A binder for this site had to solve a mixed chemical problem. The surface, built mostly from loops with some helix at its edges, placed aromatic rings, prolines and alanines close to charged side chains and exposed backbone. Covering the greasy patches risked burying polar groups without a partner. The target was a phosphotyrosine protein phosphatase I domain-containing protein from an Acidobacteriota bacterium, and the binder was a helical miniprotein of 66 residues. All structures and changes in binding described here were computed, and none was measured.

Target sequence: MKPLKVLFVCFANTCRSPMAESILRSLGGPSVDVVSAGLHPTGRVAELSLETLAAHGYEVAGLSSKGLEAIDLESIDIVISLMGEPGLAALPCRLTAEKVAWSIRDPYGEDEDAYTTTVKTLERKIHALCEEHHLSLSASSR

Starting binder: QSIKEKEEEFYDILFKLNKRIFEIYKIMYENGISEEDQDKYNSLKQEMNKIQSEFQEFFKEKREAQ

Predicted complex (target, then binder):
């Protein structure tokens, strides 16, 4: 069975969407092909995003802050806006993937507890997504 | 001012601009597009693009000087 191709989108691709990419990639393994992008990327993944993911056992290699132009949009099966419905409305028309909206609070500028809360919220949402799509998950994160 | 400190300064500016741009976008999404909000949105996007270009130019020059 081919891997499910998932795109996470937030505004800057700095905190929320790189974290979601890392979590789903780590949990889904070969069942998923995960990427992330921003509507207006800053060009950098925040250090607290990387540190918090690593502290929870998630791989951080290869995470980057980039725009939608870096993504092969026609190949995407599911796009998930981490900014709710306004984020979906901003996506290009040529993106025909299944569209899902999550409203995830942006932790930028806040402390480690805010980033940990974001990880825990994303874990819960991602587990539900994987159950809905019948994905085999790897061992839970540490 | 160190290179690391300069980098953090630029990213902090970019992150703050991103938040402002998205807040205006949400207002237009929820309340409809006004010319005033659209002009502000476009102005902030241009400011962000300019700062990103200056930042990339600055660090390109530093990397090439190494």
């Amino acid at each position: 069975m081919k891997p499910l191709k998932v795109l996470f989108v937030c505004f800057a691709n700095t905190c929320r969407s790189p974290m979601a990419e890392s979590i789903l990639r780590s949990l889904g393994g070969p069942s998923v092909d995960v990427v992330s992008a921003g509507l207006h990327p800053t060009g950098r993944v925040a250090e607290l995003s990387l540190e918090t993911l690593a502290a929870h056992g998630y791989e951080v290699a290869g995470l980057s802050s980039k725009g939608l132009e870096a993504i092969d949009l026609e190949s995407i099966d599911i796009v998930i806006s981490l900014m709710g419905e306004p984020g979906l409305a901003a996506l290009p028309c040529r993106l025909t993937a299944e569209k899902v909206a999550w409203s995830i609070r942006d932790p930028y500028g806040e402390d480690e507890d805010a980033y940990t809360t974001t990880v825990k919220t994303l874990e819960r949402k991602i587990h539900a997504l994987c159950e809905e799509h019948h994905l085999s998950l790897s061992a839970s994160s540490r | 001012q160190s290179i690391k400190e300069k980098e953090e300064e630029f990213y902090d500016i970019l992150f703050k601009l991103n938040k402002r741009i998205f807040e205006i976008y949400k207002i237009m999404y929820e309340n409809g597009i006004s010319e005033e909000d659209q002009d502000k949105y476009n102005s902030l996007k241009q400011e962000m693009n300019k700062i990103q270009s200056e930042f990339q130019e600055f660090f390109k020059e530093k990397r090439e000087a190494q």

The binder's first helix made most of the contacts, running from the target's Arg44 and Glu47, past Tyr108 and Phe11, to Pro86. Its second helix reached the target's His40 and Pro41. Each mutant was made from the template, the best binder up to that point, and compared with it.

The first mutant changed glutamate 8 to aspartate, asparagine 18 to glutamine and tyrosine 29 to lysine, and the model suggested that this lowered affinity. In the template, Glu8 formed a salt bridge with the target's Arg44, Asn18 hydrogen-bonded to the backbone of its His40, and Tyr29 lay against its Glu85, Pro86 and Ala89. The mutant could not be placed reliably, so the cause stayed open.

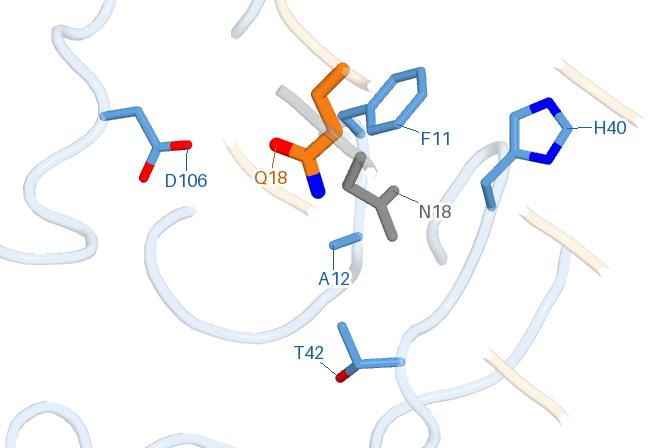
Asparagine 18 to glutamine, with the old side chain gray, the new one orange, and target residues including Phe11, Ala12 and His40 blue. These views use one predicted model apiece and draw its polar contacts as dashes; the text counts only contacts that most of the models share.

With phenylalanine 15 changed to histidine, the binder was expected to bind more tightly. The phenylalanine had packed against the target's Thr14, Thr42 and Tyr108. Histidine kept the contacts with Thr14 and Tyr108 and added a hydrogen bond to the target's Asp106. A ring that could both pack and donate a hydrogen bond seemed to suit this partly polar spot. This mutant became the template.

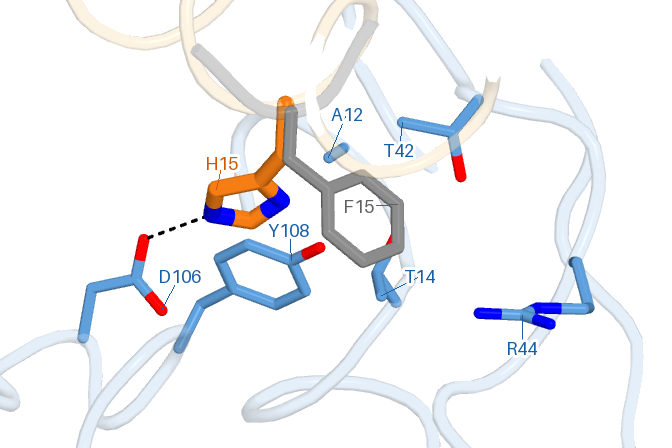
Phenylalanine 15 to histidine, beside the target's Thr14, Asp106 and Tyr108.

A mutant carrying histidine 15 to isoleucine and tyrosine 41 to histidine was predicted to show weaker binding than the template. Isoleucine could not supply the hydrogen bond to the target's Asp106, while the binder's Tyr41 had only grazed the target's His40. That cast suspicion on position 15, but no dependable structure emerged to confirm it.

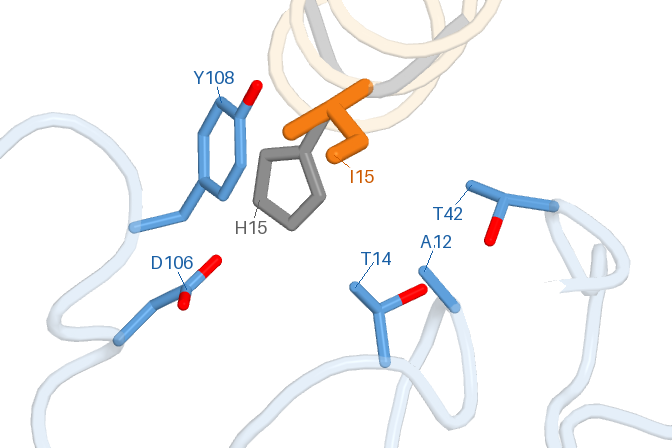
Histidine 15 to isoleucine, near the target's Thr14, Asp106 and Tyr108.

Changing tyrosine 11 to phenylalanine, aspartate 12 to methionine and tyrosine 29 to phenylalanine left the modelled affinity lower than before. The binder's Tyr11 had rested on the target's Thr42 and Arg44, Asp12 had hydrogen-bonded to its Tyr108, and Tyr29 had covered its Pro86 and Ala89. Every mutation removed polar oxygen, but the mutant's placement was too uncertain to show which loss mattered.

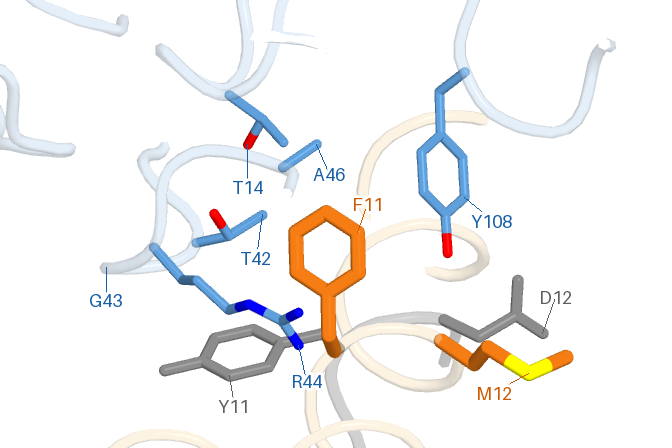
Tyrosine 11 to phenylalanine and aspartate 12 to methionine, near the target's Thr42, Arg44 and Tyr108.

With glutamate 7 changed to tryptophan and tyrosine 11 to glutamine, the binder was expected to bind far less tightly. Its Glu7 had only brushed the target's Arg44, whereas Tyr11 offered a flat face to that arginine and Thr42. Losing the ring or adding a bulky indole could have been responsible; the model settled on no clear arrangement.

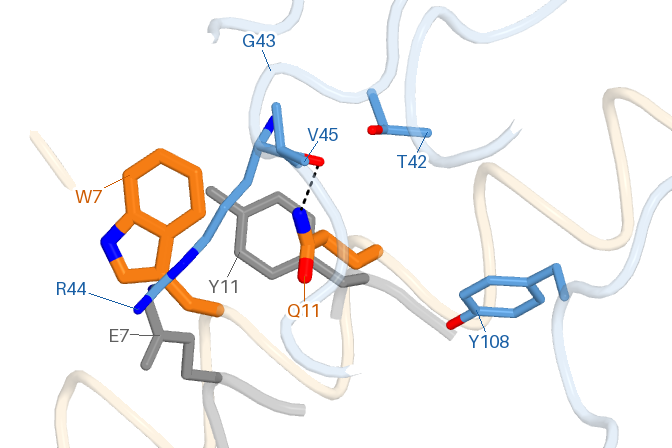
Glutamate 7 to tryptophan and tyrosine 11 to glutamine, near the target's Thr42, Gly43 and Arg44.

The methionine 48 to phenylalanine mutant was predicted to show much stronger binding than the template. Both side chains packed from the second helix onto the target's His40, so the gain came without a new partner. A rigid aromatic ring probably fitted the imidazole better than a flexible chain and gave up less freedom on binding. Phe48 was carried forward.

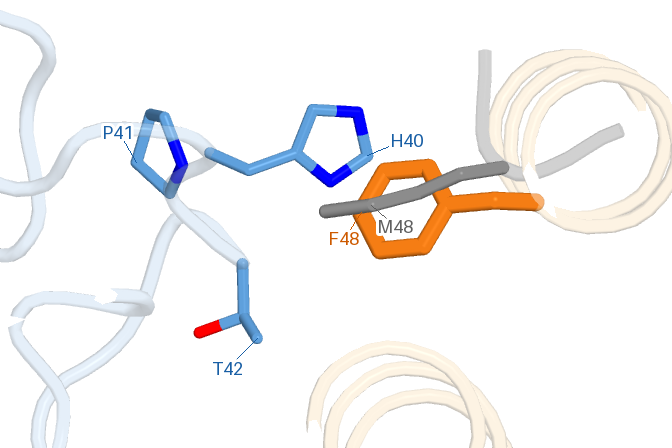
Methionine 48 to phenylalanine, beside the target's His40, Pro41 and Thr42.

The model suggested that tyrosine 25 to phenylalanine reduced affinity. The tyrosine had packed on the target's Pro86 and hydrogen-bonded to its backbone. Phenylalanine lost that bond, though it touched both Pro86 and Ala90. Elsewhere, the binder's Tyr29 reached the target's Glu85, while Leu14 and Lys19 left the target's Thr42 and Asp106, respectively. In this template, the hydroxyl may have helped to seat the helix.

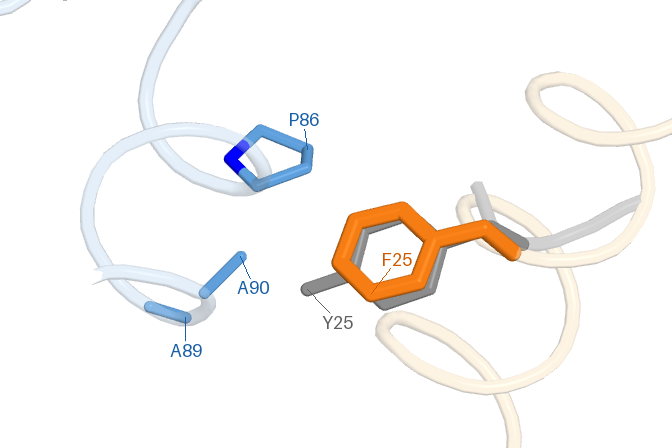
Tyrosine 25 to phenylalanine, beside the target's Pro86, Ala89 and Ala90.

With tyrosine 25 changed to histidine, phenylalanine 48 to leucine and glutamine 52 to arginine, much looser binding was expected. The mutations replaced the residues covering the target's Pro86 and His40, and put a charge where Gln52 had skimmed its Pro41 and Thr42. Giving up Phe48 was a plausible cost, although no trustworthy complex was obtained.

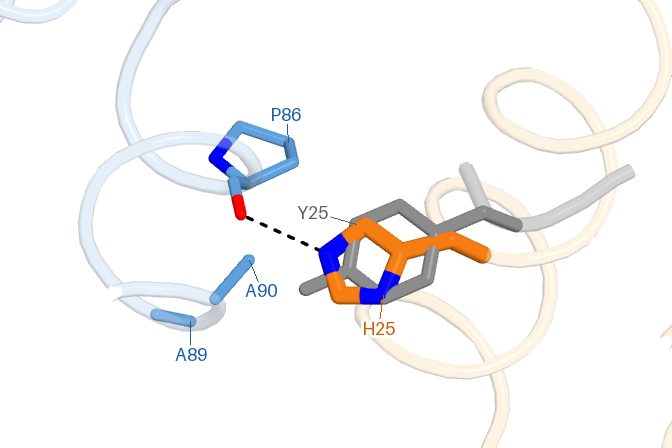
Tyrosine 25 to histidine, near the target's Pro86, Ala89 and Ala90.

The mutant combining glutamate 8 to aspartate with aspartate 37 to threonine was predicted to bind more strongly than the template. Asp8 kept the salt bridge to the target's Arg44 and remained near its like-charged Glu47. Position 37 made no lasting contact in either form, and the binder's Lys4 came near Arg44, another pairing of like charges. These contacts did not explain the gain. Both mutations entered the template.

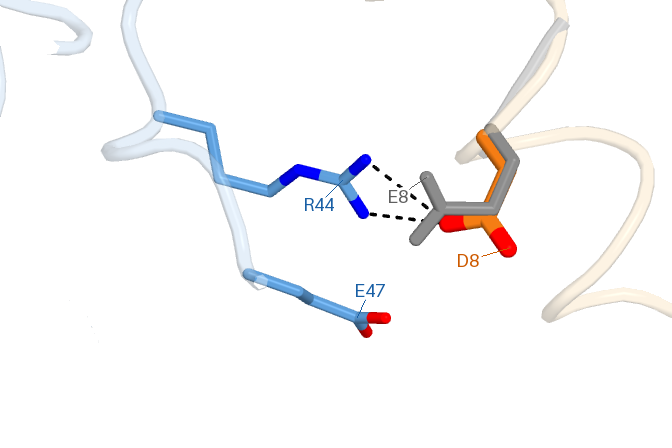
Glutamate 8 to aspartate, beside the target's Arg44 and Glu47.

Changing glutamate 7 to phenylalanine and leucine 14 to alanine left the computed affinity far lower. Position 7 still scarcely met the target's Arg44, and Ala14 still touched its Thr42, though with much less side chain to offer. The binder's Lys26 and Lys45 lost their contacts with the target's Pro86 and His40, and Lys4 moved away from Arg44. The helices may have shifted, but neither mutation could be singled out.

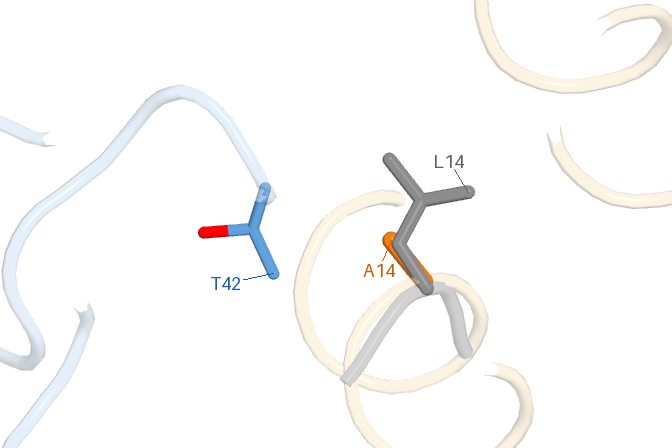
Leucine 14 to alanine, beside the target's Thr42.

With histidine 15 changed to leucine, the binder was expected to bind less tightly. Histidine had been hydrogen-bonding to the target's Thr14 and Asp106, whereas leucine only packed against Thr14, Thr42 and Tyr108. The binder's Tyr11 and Leu14 also lost touch with the target's Gly43 and Thr42, respectively. The branched side chain apparently did not fit well enough to repay the lost bonds.

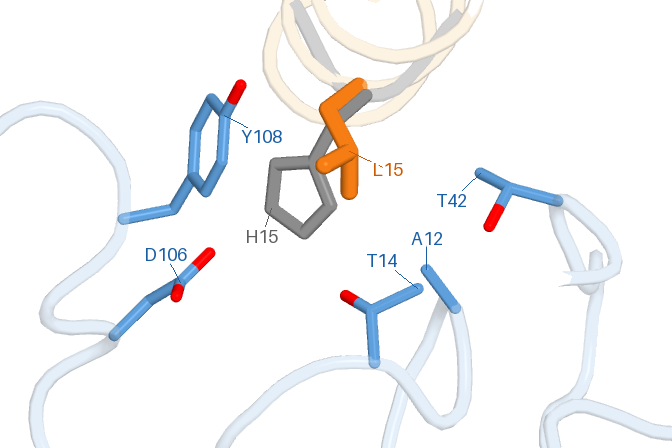
Histidine 15 to leucine, among the target's Thr14, Thr42, Asp106 and Tyr108.

The tyrosine 29 to phenylalanine mutant was predicted to bind on par with the template. Either ring lay against the target's Glu85, Pro86 and Ala89, so the hydroxyl seemed to add little. The template kept its tyrosine.

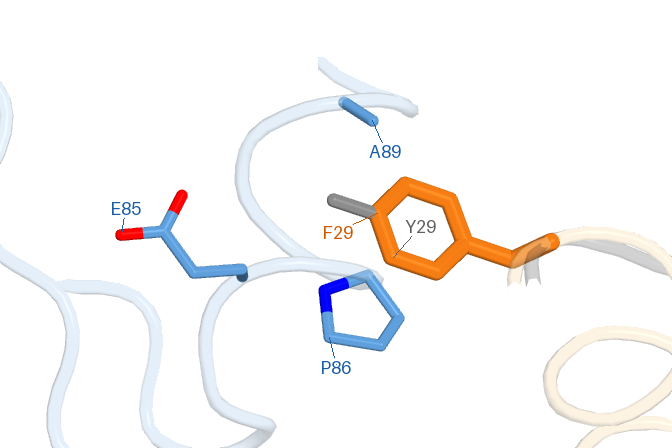
Tyrosine 29 to phenylalanine, against the target's Glu85, Pro86 and Ala89.

The model suggested that histidine 15 to methionine left affinity about where it was. Methionine gave up the hydrogen bonds to the target's Thr14 and Asp106, but packed against Ala12, Thr14, Thr42 and Tyr108. Its unbranched chain perhaps followed the surface more closely than leucine had, letting shape make up for polar bonding. His15 stayed in the template.

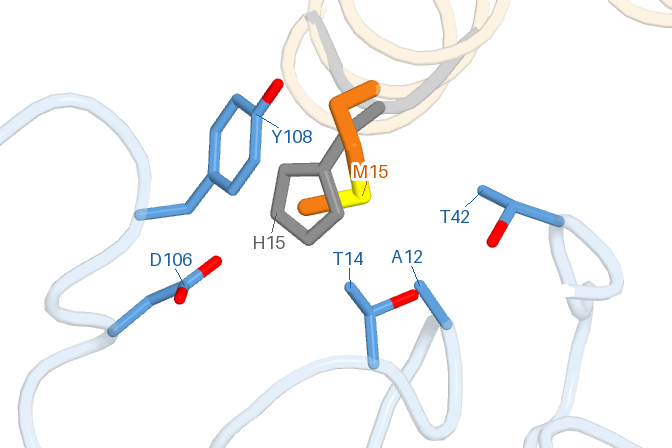
Histidine 15 to methionine, among the target's Ala12, Thr14, Thr42, Asp106 and Tyr108.

With aspartate 12 changed to leucine, histidine 15 to methionine and lysine 45 to leucine, weaker binding was expected. Leu12 merely packed on the target's Tyr108, where aspartate had made a hydrogen bond, and Leu45 touched its His40 as lysine had. Met15 again traded hydrogen bonds for packing. Since that mutation alone had been neutral, the cost probably involved the leucines, with the lost bond to Tyr108 the visible candidate.

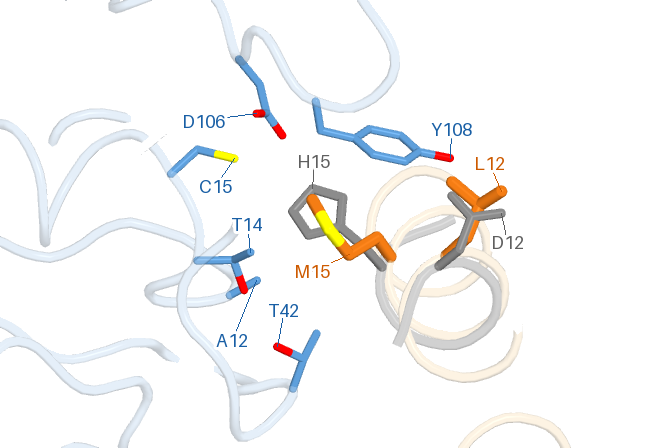
Aspartate 12 to leucine and histidine 15 to methionine, near the target's Thr14, Asp106 and Tyr108.

The mutant with aspartate 8 to valine, asparagine 18 to tyrosine and tyrosine 29 to methionine was predicted to bind far more weakly than the template. Valine could not form a salt bridge with the target's Arg44, and methionine offered no ring to its Pro86. Tyrosine may also have crowded the space Asn18 had occupied between the target's Phe11 and His40. Without a credible bound structure, these remained conjectures.

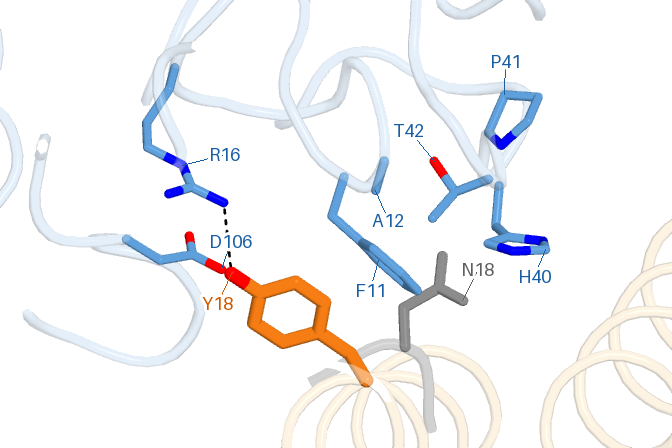
Asparagine 18 to tyrosine, near the target's Phe11, Ala12 and His40.

Changing asparagine 18 to glutamine and phenylalanine 48 to methionine left the modelled affinity much lower. Gln18 still packed on the target's Phe11 and His40 and bonded to the His40 backbone, but exchanged a further bond to His40 for one to the Pro41 backbone. The binder's His15 lost its bond to the target's Thr14, while Tyr25 reached the target's Ala90. Met48 still touched His40, yet it undid an earlier large gain and so was the likelier cause.

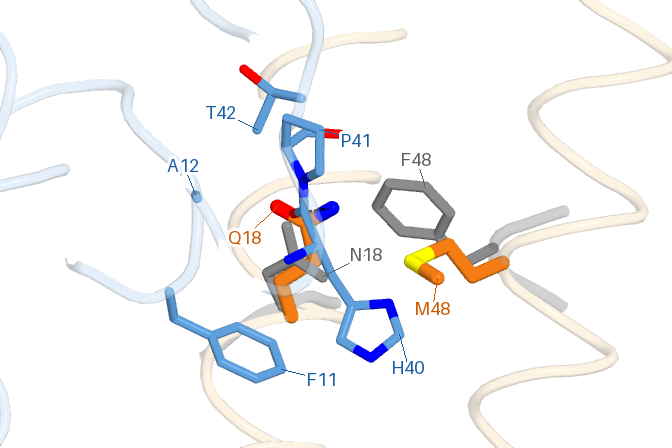
Asparagine 18 to glutamine and phenylalanine 48 to methionine, around the target's Phe11, His40 and Pro41.

With asparagine 18 changed to serine, tyrosine 25 to phenylalanine and glutamate 57 to glutamine, the binder was expected to bind more tightly. Ser18 hydrogen-bonded to the backbone of the target's Phe11 as well as His40, and packed on Ala12 and His40. Phe25 left the target's Pro86 for Ala89 and Ala90, while position 57 remained out of steady contact. The binder's His15 gained the target's Phe11 and Ala12, its Lys19 swapped a bond to the target's Tyr108 backbone for packing on Phe11, and its Ile21 left that ring. The binder's Asp8 also drew away from the target's Glu47.

Because Phe25 alone had been unfavorable in an earlier template, the small serine may have allowed a new seating that suited it, though no mutant tested serine separately. All three mutations were carried forward.

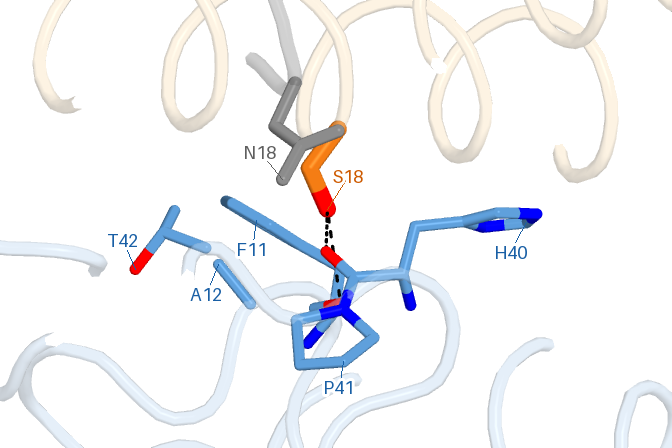
Asparagine 18 to serine, among the target's Phe11, Ala12 and His40.

The leucine 14 to phenylalanine mutant was predicted to show weaker binding than the template. Both residues packed on the target's Thr42, but the binder's His15 lost its bond to the target's Thr14, and Asp8 returned toward the target's Glu47. The larger ring probably nudged the helix without finding a new partner. Leu14 was retained.

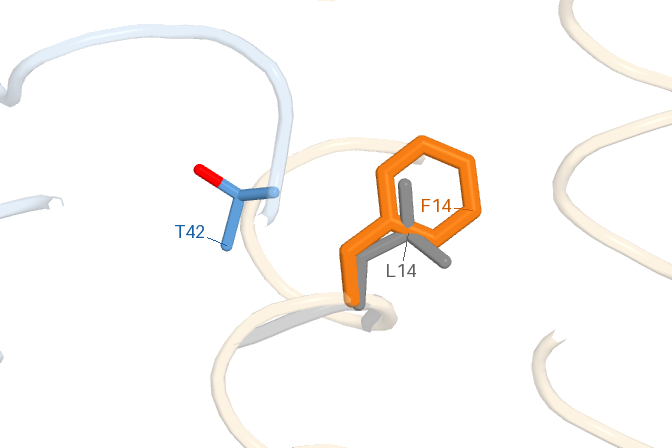
Leucine 14 to phenylalanine, beside the target's Thr42.

The best design overall differed from the start by Asp8, His15, Ser18, Phe25, Thr37, Phe48 and Gln57. It was predicted to bind far more strongly, and its interface was modelled with confidence.

Final binder: QSIKEKEDEFYDILHKLSKRIFEIFKIMYENGISEETQDKYNSLKQEFNKIQSEFQQFFKEKREAQ

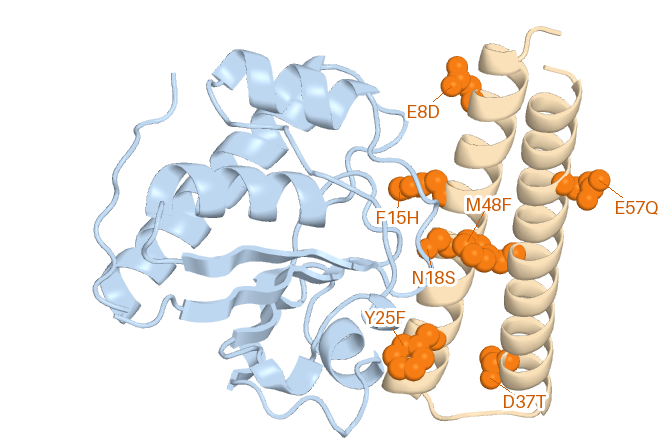
The final complex, with the target pale blue, the binder pale orange and the side chains that differ from the start as orange spheres.

The predictions favored a binder that matched this target patch by patch. The clearest preferences were phenylalanine at binder position 48, against the target's His40, and histidine at 15, bonding to its Thr14 and Asp106, with methionine a comparable alternative at 15. The best design also used a small polar residue at 18 to reach the backbone of the target's Phe11 and His40, an acid at 8 for its Arg44, and a hydrogen-bonding residue at 12 for its Tyr108, though none was tested alone. Tyrosine at 11 and leucine at 14 covered the target's Thr42. Aromatic rings at 22, 25 and 29 covered the surface from its Phe11 and Met83 to Pro86 and Ala90; the hydroxyl was dispensable at 29, while its value at 25 seemed to depend on the other mutations.

The predictions disfavored leucine at binder position 15, phenylalanine at 14 and methionine at 48. Less certainly, since these came only in combinations, they argued against aromatics at 7, larger residues at 18, alanine at 14, loss of the tyrosine at 11, and hydrophobic replacements for the acids at 8 and 12.